Designing an antibody Fv against a bacterial ABM domain-containing protein

An arginine stands on a helix of this bacterial ABM domain-containing protein, next to a lysine and close to tyrosines and glutamates. What should an antibody offer such a surface?

The target sequence is: MIVAAFKYKVNPEFQEEFEGLYSYARKHVSMIEGYDGHEVYNGENGHNMLVVYFKDKDSFLIWDEHPEHKKYKERGKTEIFESYDVSVGEVFERHTK

The starting design is: VH: EVKLVESGGGLGQPGGSLRLSCATSGFTFSKQEMNWARQPPGKALEWLGFIWSVVVGDTTEYSASVKGRFTISRDNSQGILYLQMNTLRAEDSATYYCAREKGNHIAYWGQGTSVTVSS VL: DVLMTQTPLSLPVSLGDQASISCRFSQSFLHSDDNLYLEWYLQKSGQSPKLLIYKISNRYSGVPDRFSGSGSGTDFTLKISRVEAEDLGVYYCFQNLNLLLTFGGGTKLEIK

Computed backbone of the complex, before any changes:
Amino acid sequence: MIVAAFKYKVNPEFQEEFEGLYSYARKHVSMIEGYDGHEVYNGENGHNMLVVYFKDKDSFLIWDEHPEHKKYKERGKTEIFESYDVSVGEVFERHTK
Amino acid sequence: EVKLVESGGGLGQPGGSLRLSCATSGFTFSKQEMNWARQPPGKALEWLGFIWSVVVGDTTEYSASVKGRFTISRDNSQGILYLQMNTLRAEDSATYYCAREKGNHIAYWGQGTSVTVSS
Amino acid sequence: DVLMTQTPLSLPVSLGDQASISCRFSQSFLHSDDNLYLEWYLQKSGQSPKLLIYKISNRYSGVPDRFSGSGSGTDFTLKISRVEAEDLGVYYCFQNLNLLLTFGGGTKLEIK
Repeated sequence: MIVAAFKYKVNPEFQEEFEGLYSYARKHVSMIEGYDGHEVYNGENGHNMLVVYFKDKDSFLIWDEHPEHKKYKERGKTEIFESYDVSVGEVFERHTK
Repeated sequence: EVKLVESGGGLGQPGGSLRLSCATSGFTFSKQEMNWARQPPGKALEWLGFIWSVVVGDTTEYSASVKGRFTISRDNSQGILYLQMNTLRAEDSATYYCAREKGNHIAYWGQGTSVTVSS
Repeated sequence: DVLMTQTPLSLPVSLGDQASISCRFSQSFLHSDDNLYLEWYLQKSGQSPKLLIYKISNRYSGVPDRFSGSGSGTDFTLKISRVEAEDLGVYYCFQNLNLLLTFGGGTKLEIK
């Protein structure tokens, strides 16, 4: 299982644009075979975290190289995000209740 | 106040065409995803398709039941959503609704317009 | 291709009863989270649909707290703790997760 953790803060002047791009991204990623869900956590003062799950690395790479996702990433880097931190890892251990 | 008002319904003929309109007010129309749905008399709601916002480029998505026959478009300057219905069939007889998606859920619906396709 | 099945098709009640409506998917969304885009609607006779619940369990603005949503995996439930006359009508579940947006078949809540 692959977990992609994306911490971000949206530049306030681009909030509506982010919402549109998020809607676009979530509806496309959920069509990818091997997509295993995502979680959004909205913290105080605009600090947010998006966690996306994939069954394996190949499924993650389909999304990572997806043309629509590439557009989203580029706009995030250049204008949308005030800050971001992305970590992608293979899960060694998971416990649930 | 958000308002959605459908119009253009009425009697159609099999193989014919109708165009429905959805007049909107109370929000920035161009930045919102807009949907069409329908309900045949006495039957369940059916989602038909939607159009993305200008943020993404106004592309469209359709249900398999209408793809290739129906076309969704928008006039962002007038705040009007359209449904072009071609190659009409009797099973297209329904009440047609436009709806606005905001915050990843569809909370705003018009009152609907009735389409009857004669058998 | 995701099929949604609502049960029951008809739910006769007396006012004040608790009501429970089920929505089941043909495929599992392999983990439960608050971002599974499942919505519940009420359509009263002669009216357009009204949003009650979004993302499984979040009540939309102005929806009474007698409405609650729950579920995970393939099984989701709308509960009404005490049915009032204004609650009568047809209930729909709706999936808005991906590009295959789909309504369930509906459940008619009606007086015995």

All structures here are computed, and every verdict on binding comes from a prediction, not a measurement. Numbering is sequential along each chain. Binder residues are marked VH or VL, and unmarked ones are the target's.

At the start, that arginine, R26, and its neighbor K27 form salt bridges with VH E101. VH W52 lies against the same helix, while VL L99 covers M31.

What does VL L97V do? Predicted binding is essentially unchanged. The shorter valine keeps a backbone hydrogen bond to R26 but lets go of S30, suggesting that this contact matters little here. Leucine stays.

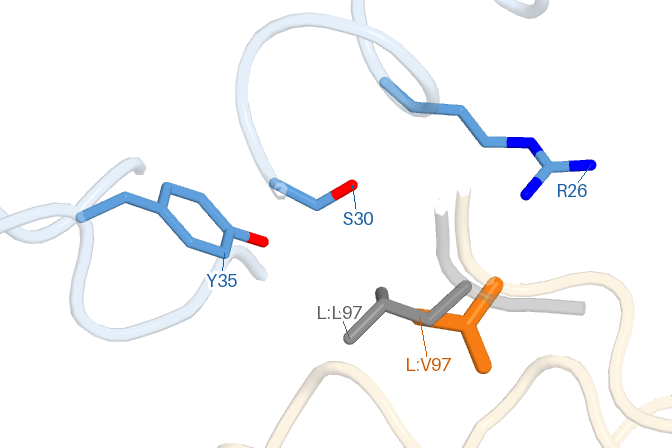
VL L97V is shown near R26 and S30, with the old side chain gray, the new one orange and target residues blue. Dashes in these pictures mark polar contacts in a single prediction; the text goes by what most predictions agree on, which may be fewer bonds.

How does VH W52R fare? The calculation is about neutral. Tryptophan rests against S23, Y24, K27 and H28, whereas arginine keeps Y24 and hydrogen-bonds to H28, perhaps offsetting the lost packing. The starting design stands.

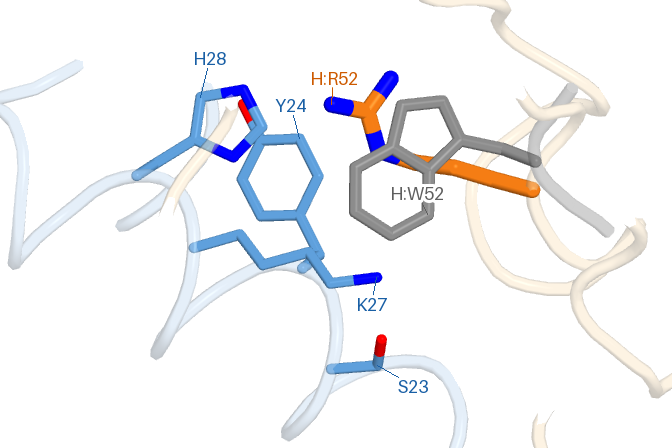
VH W52R is shown with S23, Y24, K27 and H28.

What about VL L30I+Y37R+L97F+L100R? The set is computed to be unfavorable. VL Y37R gives up a hydrogen bond to Y22 and puts positive charge beside R26. Repulsion is a plausible cause, though the other mutations may contribute.

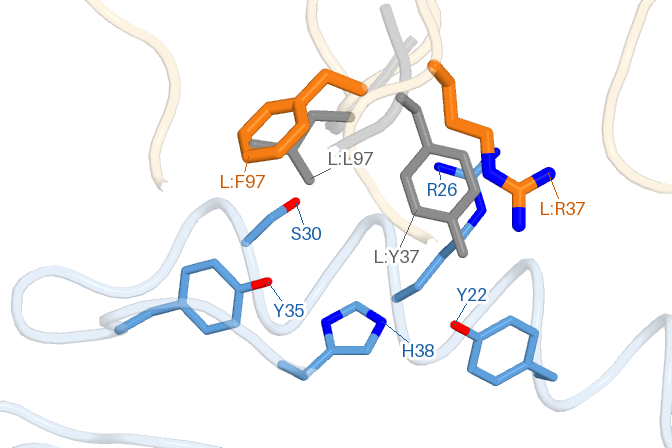
VL L97F+Y37R appears with Y22, R26 and S30.

And VL L99F alone? Predicted binding is reduced. Phenylalanine retains H28 and M31 and adds K27, but neighboring VL L100 loses M31. The bulkier ring may disturb the loop's fit.

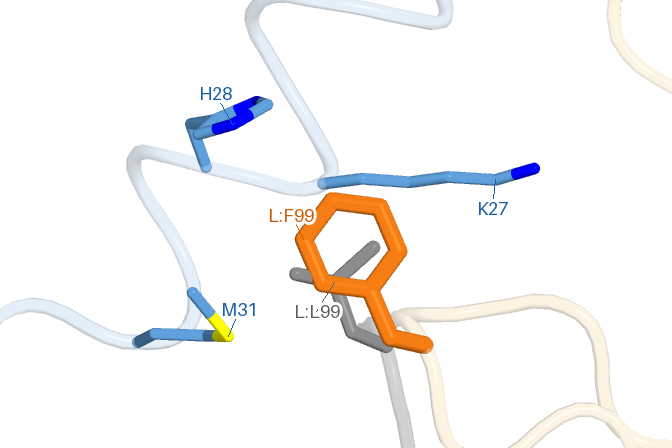
VL L99F is drawn with K27, H28 and M31.

What follows from VH G57D+N104Q with VL H31R+N98Q? The result is superior by the score and becomes the best design so far. Where glycine had no lasting contact, VH D57 in CDR-H2 forms salt bridges with K71 and R75 and a hydrogen bond to Y72. The longer glutamines, VH Q104 and VL Q98, reach the backbones of E19 and S30 respectively, while VL H31R loses its contact with D36. Charge pairing is an attractive explanation, but this round isolates no mutation.

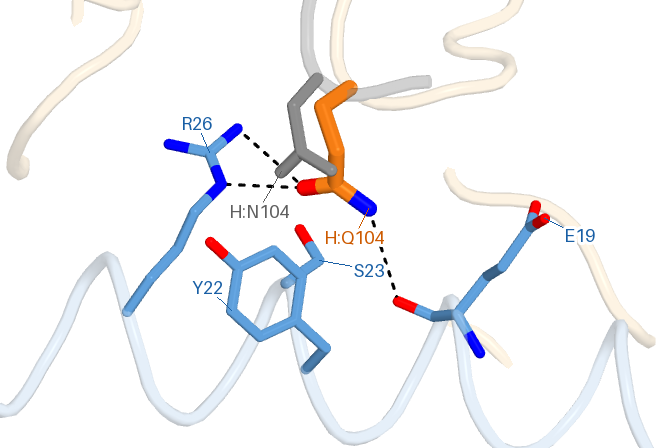
VH N104Q is shown among E19, Y22, S23 and R26.

Where does VH V55W+G103R take this design? It is strongly disfavored by the calculation. Valine touches E17, G20 and L21 and bonds to R75 through its backbone; tryptophan retains only E17. VH R103 finds no stable partner. Either large side chain may be too much for its space.

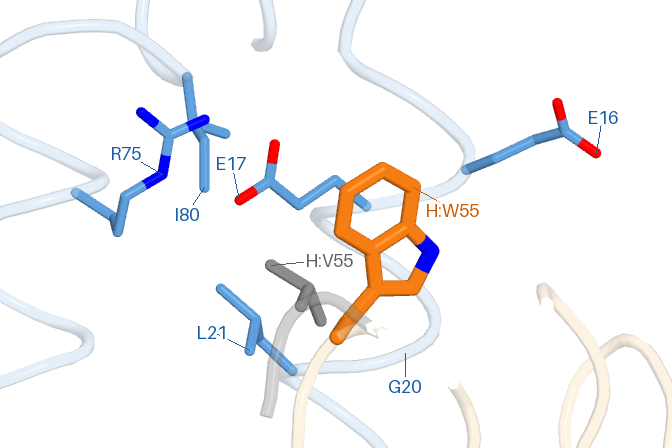
VH V55W appears with E17, G20, L21 and R75.

What does VH W52R do on this background? Predicted binding is improved, and the mutation is carried forward. Arginine again touches Y24 and hydrogen-bonds to H28, now also lying against that histidine, while VH D57 settles against Y72. Since the same mutation was neutral earlier, its value appears to depend on its surroundings.

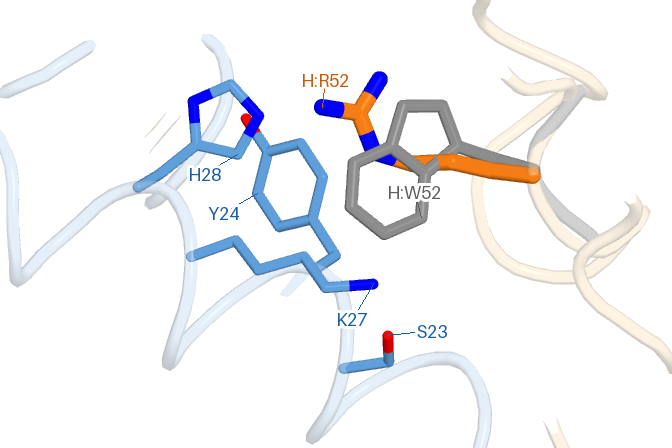
VH W52R is drawn beside S23, Y24, K27 and H28.

How about VH V56Y+G103P with VL R31S+S32P? The combination is predicted to be severely damaging. VH V56Y loses a backbone hydrogen bond to Y72, though it gains a bond to the backbone of L21. VL R31S removes a salt bridge that the arginine has by now formed with D36. The prolines touch E19 and E39 but may constrain their loops, so the cause remains open.

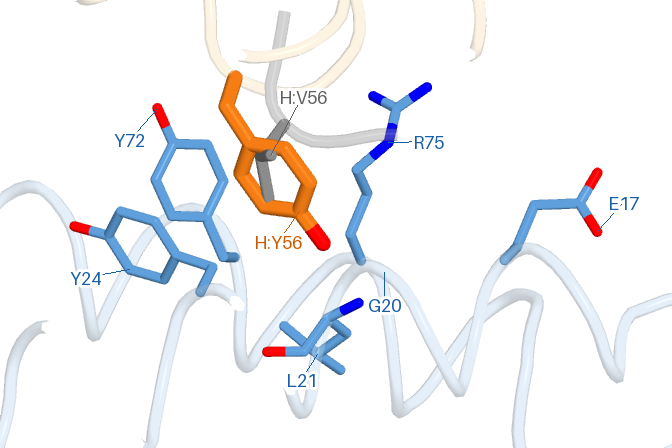
VH V56Y is shown with G20, L21, Y24 and Y72.

What comes of VH E33L+S53P? The pair is computed to be favorable and joins the best design so far. In CDR-H1, glutamate's hydrogen bond to S23 and salt bridge to K27 give way to leucine packing against S23 and Y24. The proline only grazes G20, L21 and Y24. This patch may suit a nonpolar partner, but the pose shifts too, and neither mutation can claim the gain alone.

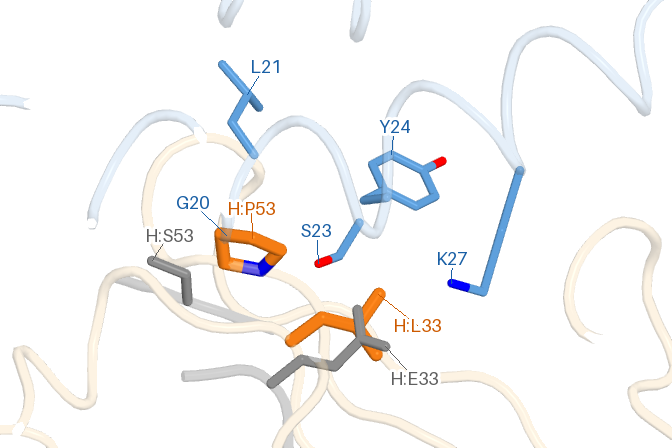
VH E33L+S53P appears with G20, S23, Y24 and K27.

What happens with VL Y37E+N96W? Predicted binding is sharply reduced. Tyrosine's hydrogen bonds to Y22 and H38 disappear, and glutamate hardly reaches R26 despite its opposite charge. Tryptophan lies against R26 and K27 without asparagine's hydrogen bonds. Losing these polar links probably contributes.

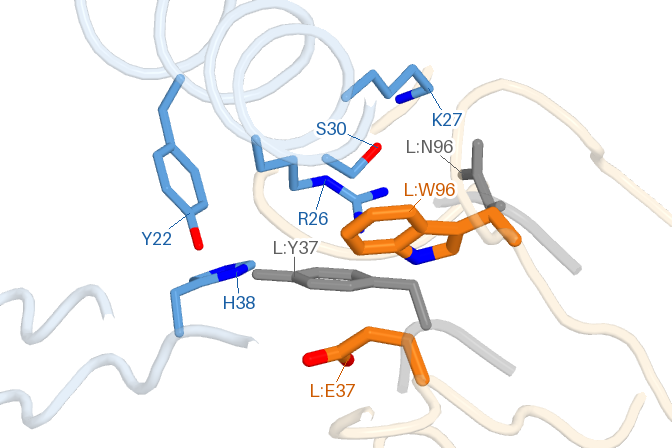
VL Y37E+N96W is drawn with Y22, R26, K27 and H38.

How does VH L33H+T59V+E101F with VL Q98R compare? It is far inferior by the score. VH E101F removes the salt bridges to R26 and K27, VH L33H trades S23 and Y24 for G20, and VL Q98R leaves S30 and M31. The pose shifts. Lost charge pairing is a likely factor among several.

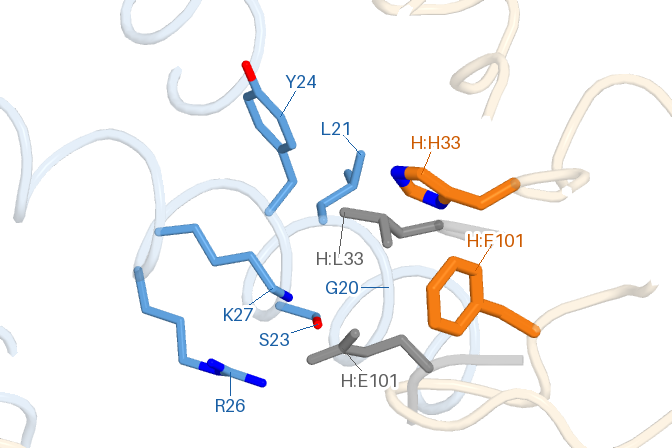
VH L33H+E101F is shown with S23, Y24, R26 and K27.

What would you expect of VH H105K? It is computed to be highly unfavorable. Histidine only brushes R26 and lysine has no lasting contact, so direct contacts explain little. Nearby, however, VH G103 loses its backbone hydrogen bonds to E19, S23 and R26. The histidine may help shape CDR-H3.

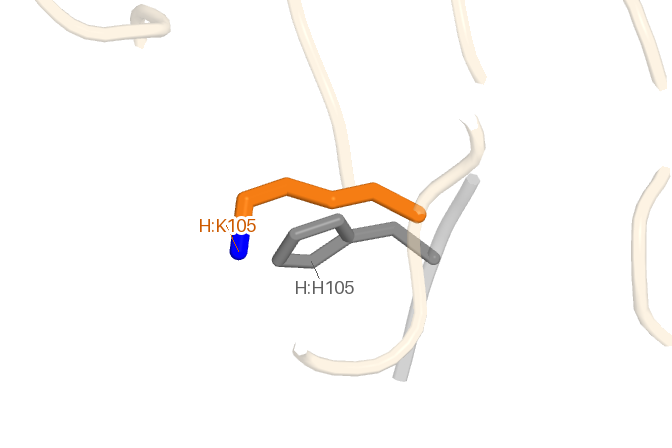
VH H105K is shown with no target residue close enough to draw.

And VH L33E with VL L99A? The calculation strongly disfavors the pair. Glutamate regains its salt bridge to K27 but lacks leucine's packing against S23 and Y24, while alanine scarcely reaches M31. Both give up nonpolar contact, and their costs cannot be separated.

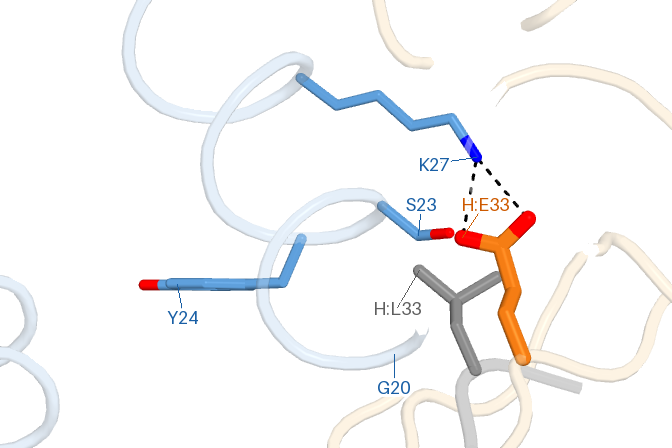
VH L33E appears beside S23, Y24 and K27.

What is the effect of VH E101Q with VL Y37L? Predicted binding is greatly reduced. Neutral glutamine hydrogen-bonds to S23 but cannot form salt bridges with R26 and K27. Leucine still touches R26 but has no hydroxyl for Y22 and H38. The pose shifts, and either loss could be responsible.

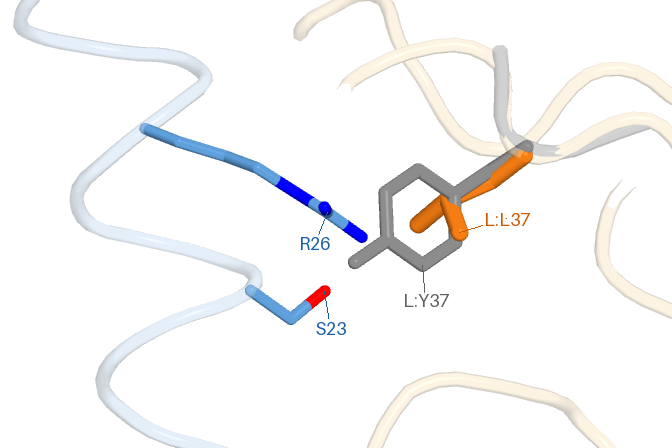
VL Y37L is shown near S23 and R26, with the old binder laid onto the new pose.

How does VH R100K turn out? It is predicted to be damaging. Arginine forms a salt bridge with E16, whereas lysine holds no steady contact. The charge is the same, so arginine's reach or its broad hydrogen-bonding tip may be what counts.

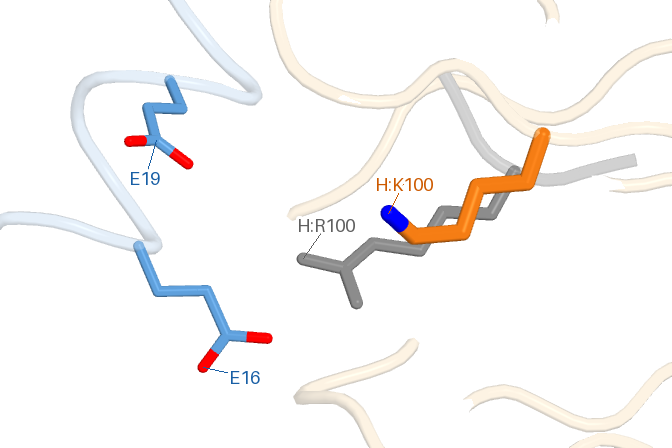
VH R100K is drawn with E16 and E19.

What of VH R52F+P53S with VL R31H+Q98N? This set is inferior by the score. VH F52 spreads over G20, L21 and Y24 but lacks arginine's hydrogen bond to Y24. The other mutations restore starting residues: VH S53 loses touch with the target, VL H31 rests against D36, and VL N98 falls short of the S30 backbone. The missing hydrogen bonds may outweigh the added packing.

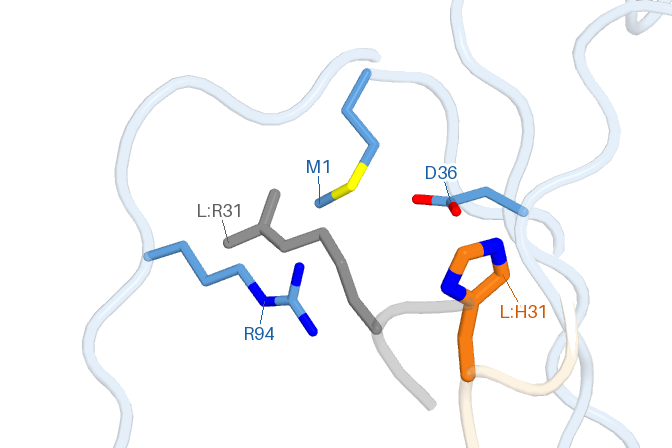
VL R31H appears with D36 and R94.

What does VL D34H bring? Predicted binding is about unchanged, so aspartate stays. Histidine removes a negative charge near E39 but makes only glancing contact, suggesting that the repulsion costs little.

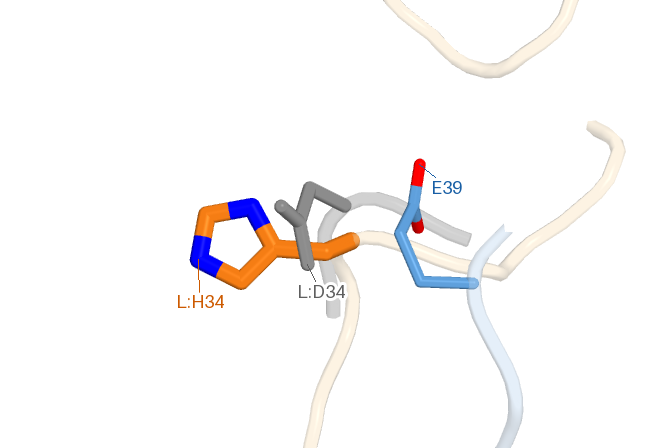
VL D34H is shown beside E39.

The best design overall carries VH E33L+W52R+S53P+G57D+N104Q and VL H31R+N98Q. It is far superior to the start by the score, and its interface is predicted with confidence.

Its sequence is: VH: EVKLVESGGGLGQPGGSLRLSCATSGFTFSKQLMNWARQPPGKALEWLGFIRPVVVDDTTEYSASVKGRFTISRDNSQGILYLQMNTLRAEDSATYYCAREKGQHIAYWGQGTSVTVSS VL: DVLMTQTPLSLPVSLGDQASISCRFSQSFLRSDDNLYLEWYLQKSGQSPKLLIYKISNRYSGVPDRFSGSGSGTDFTLKISRVEAEDLGVYYCFQNLQLLLTFGGGTKLEIK

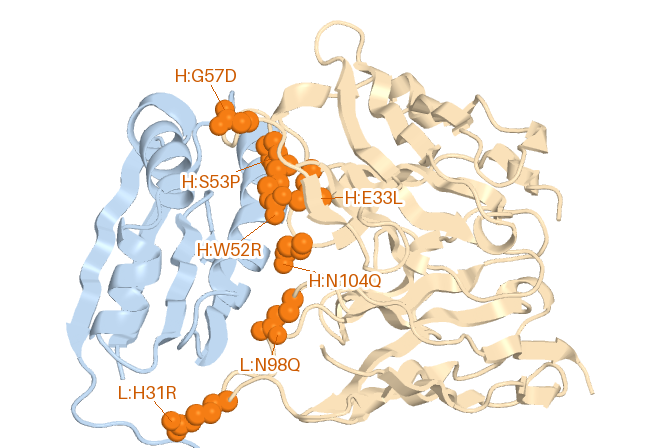
The whole final complex shows the target in pale blue and the binder in pale orange, with side chains that differ from the start as orange spheres.

So what does this target want from a binder? The predictions favor well-placed opposite charges: acids at VH 101 for R26 and K27 and at VH 57 for K71, and arginine at VH 100 for E16. Around Y24 they favor leucine at VH 33 together with proline at VH 53, and arginine at VH 52 given suitable surroundings. Compact valines at VH 55 and 56 meet Y72, and leucine at VL 99 covers M31. Hydrogen bonds come from VL Y37 to Y22 and H38, VL N96 to R26 and K27, and VL Q98 to S30. Many of these preferences are inferred from grouped mutations.

The predictions argue against bulky rings at VH 55 and 56 or VL 99, against trading VL Y37 for a charged or aliphatic side chain, and against neutralizing VH E101. They also favor leaving VH G103 and VH H105 alone, probably so that the CDR-H3 backbone can lie against the helix that carries R26.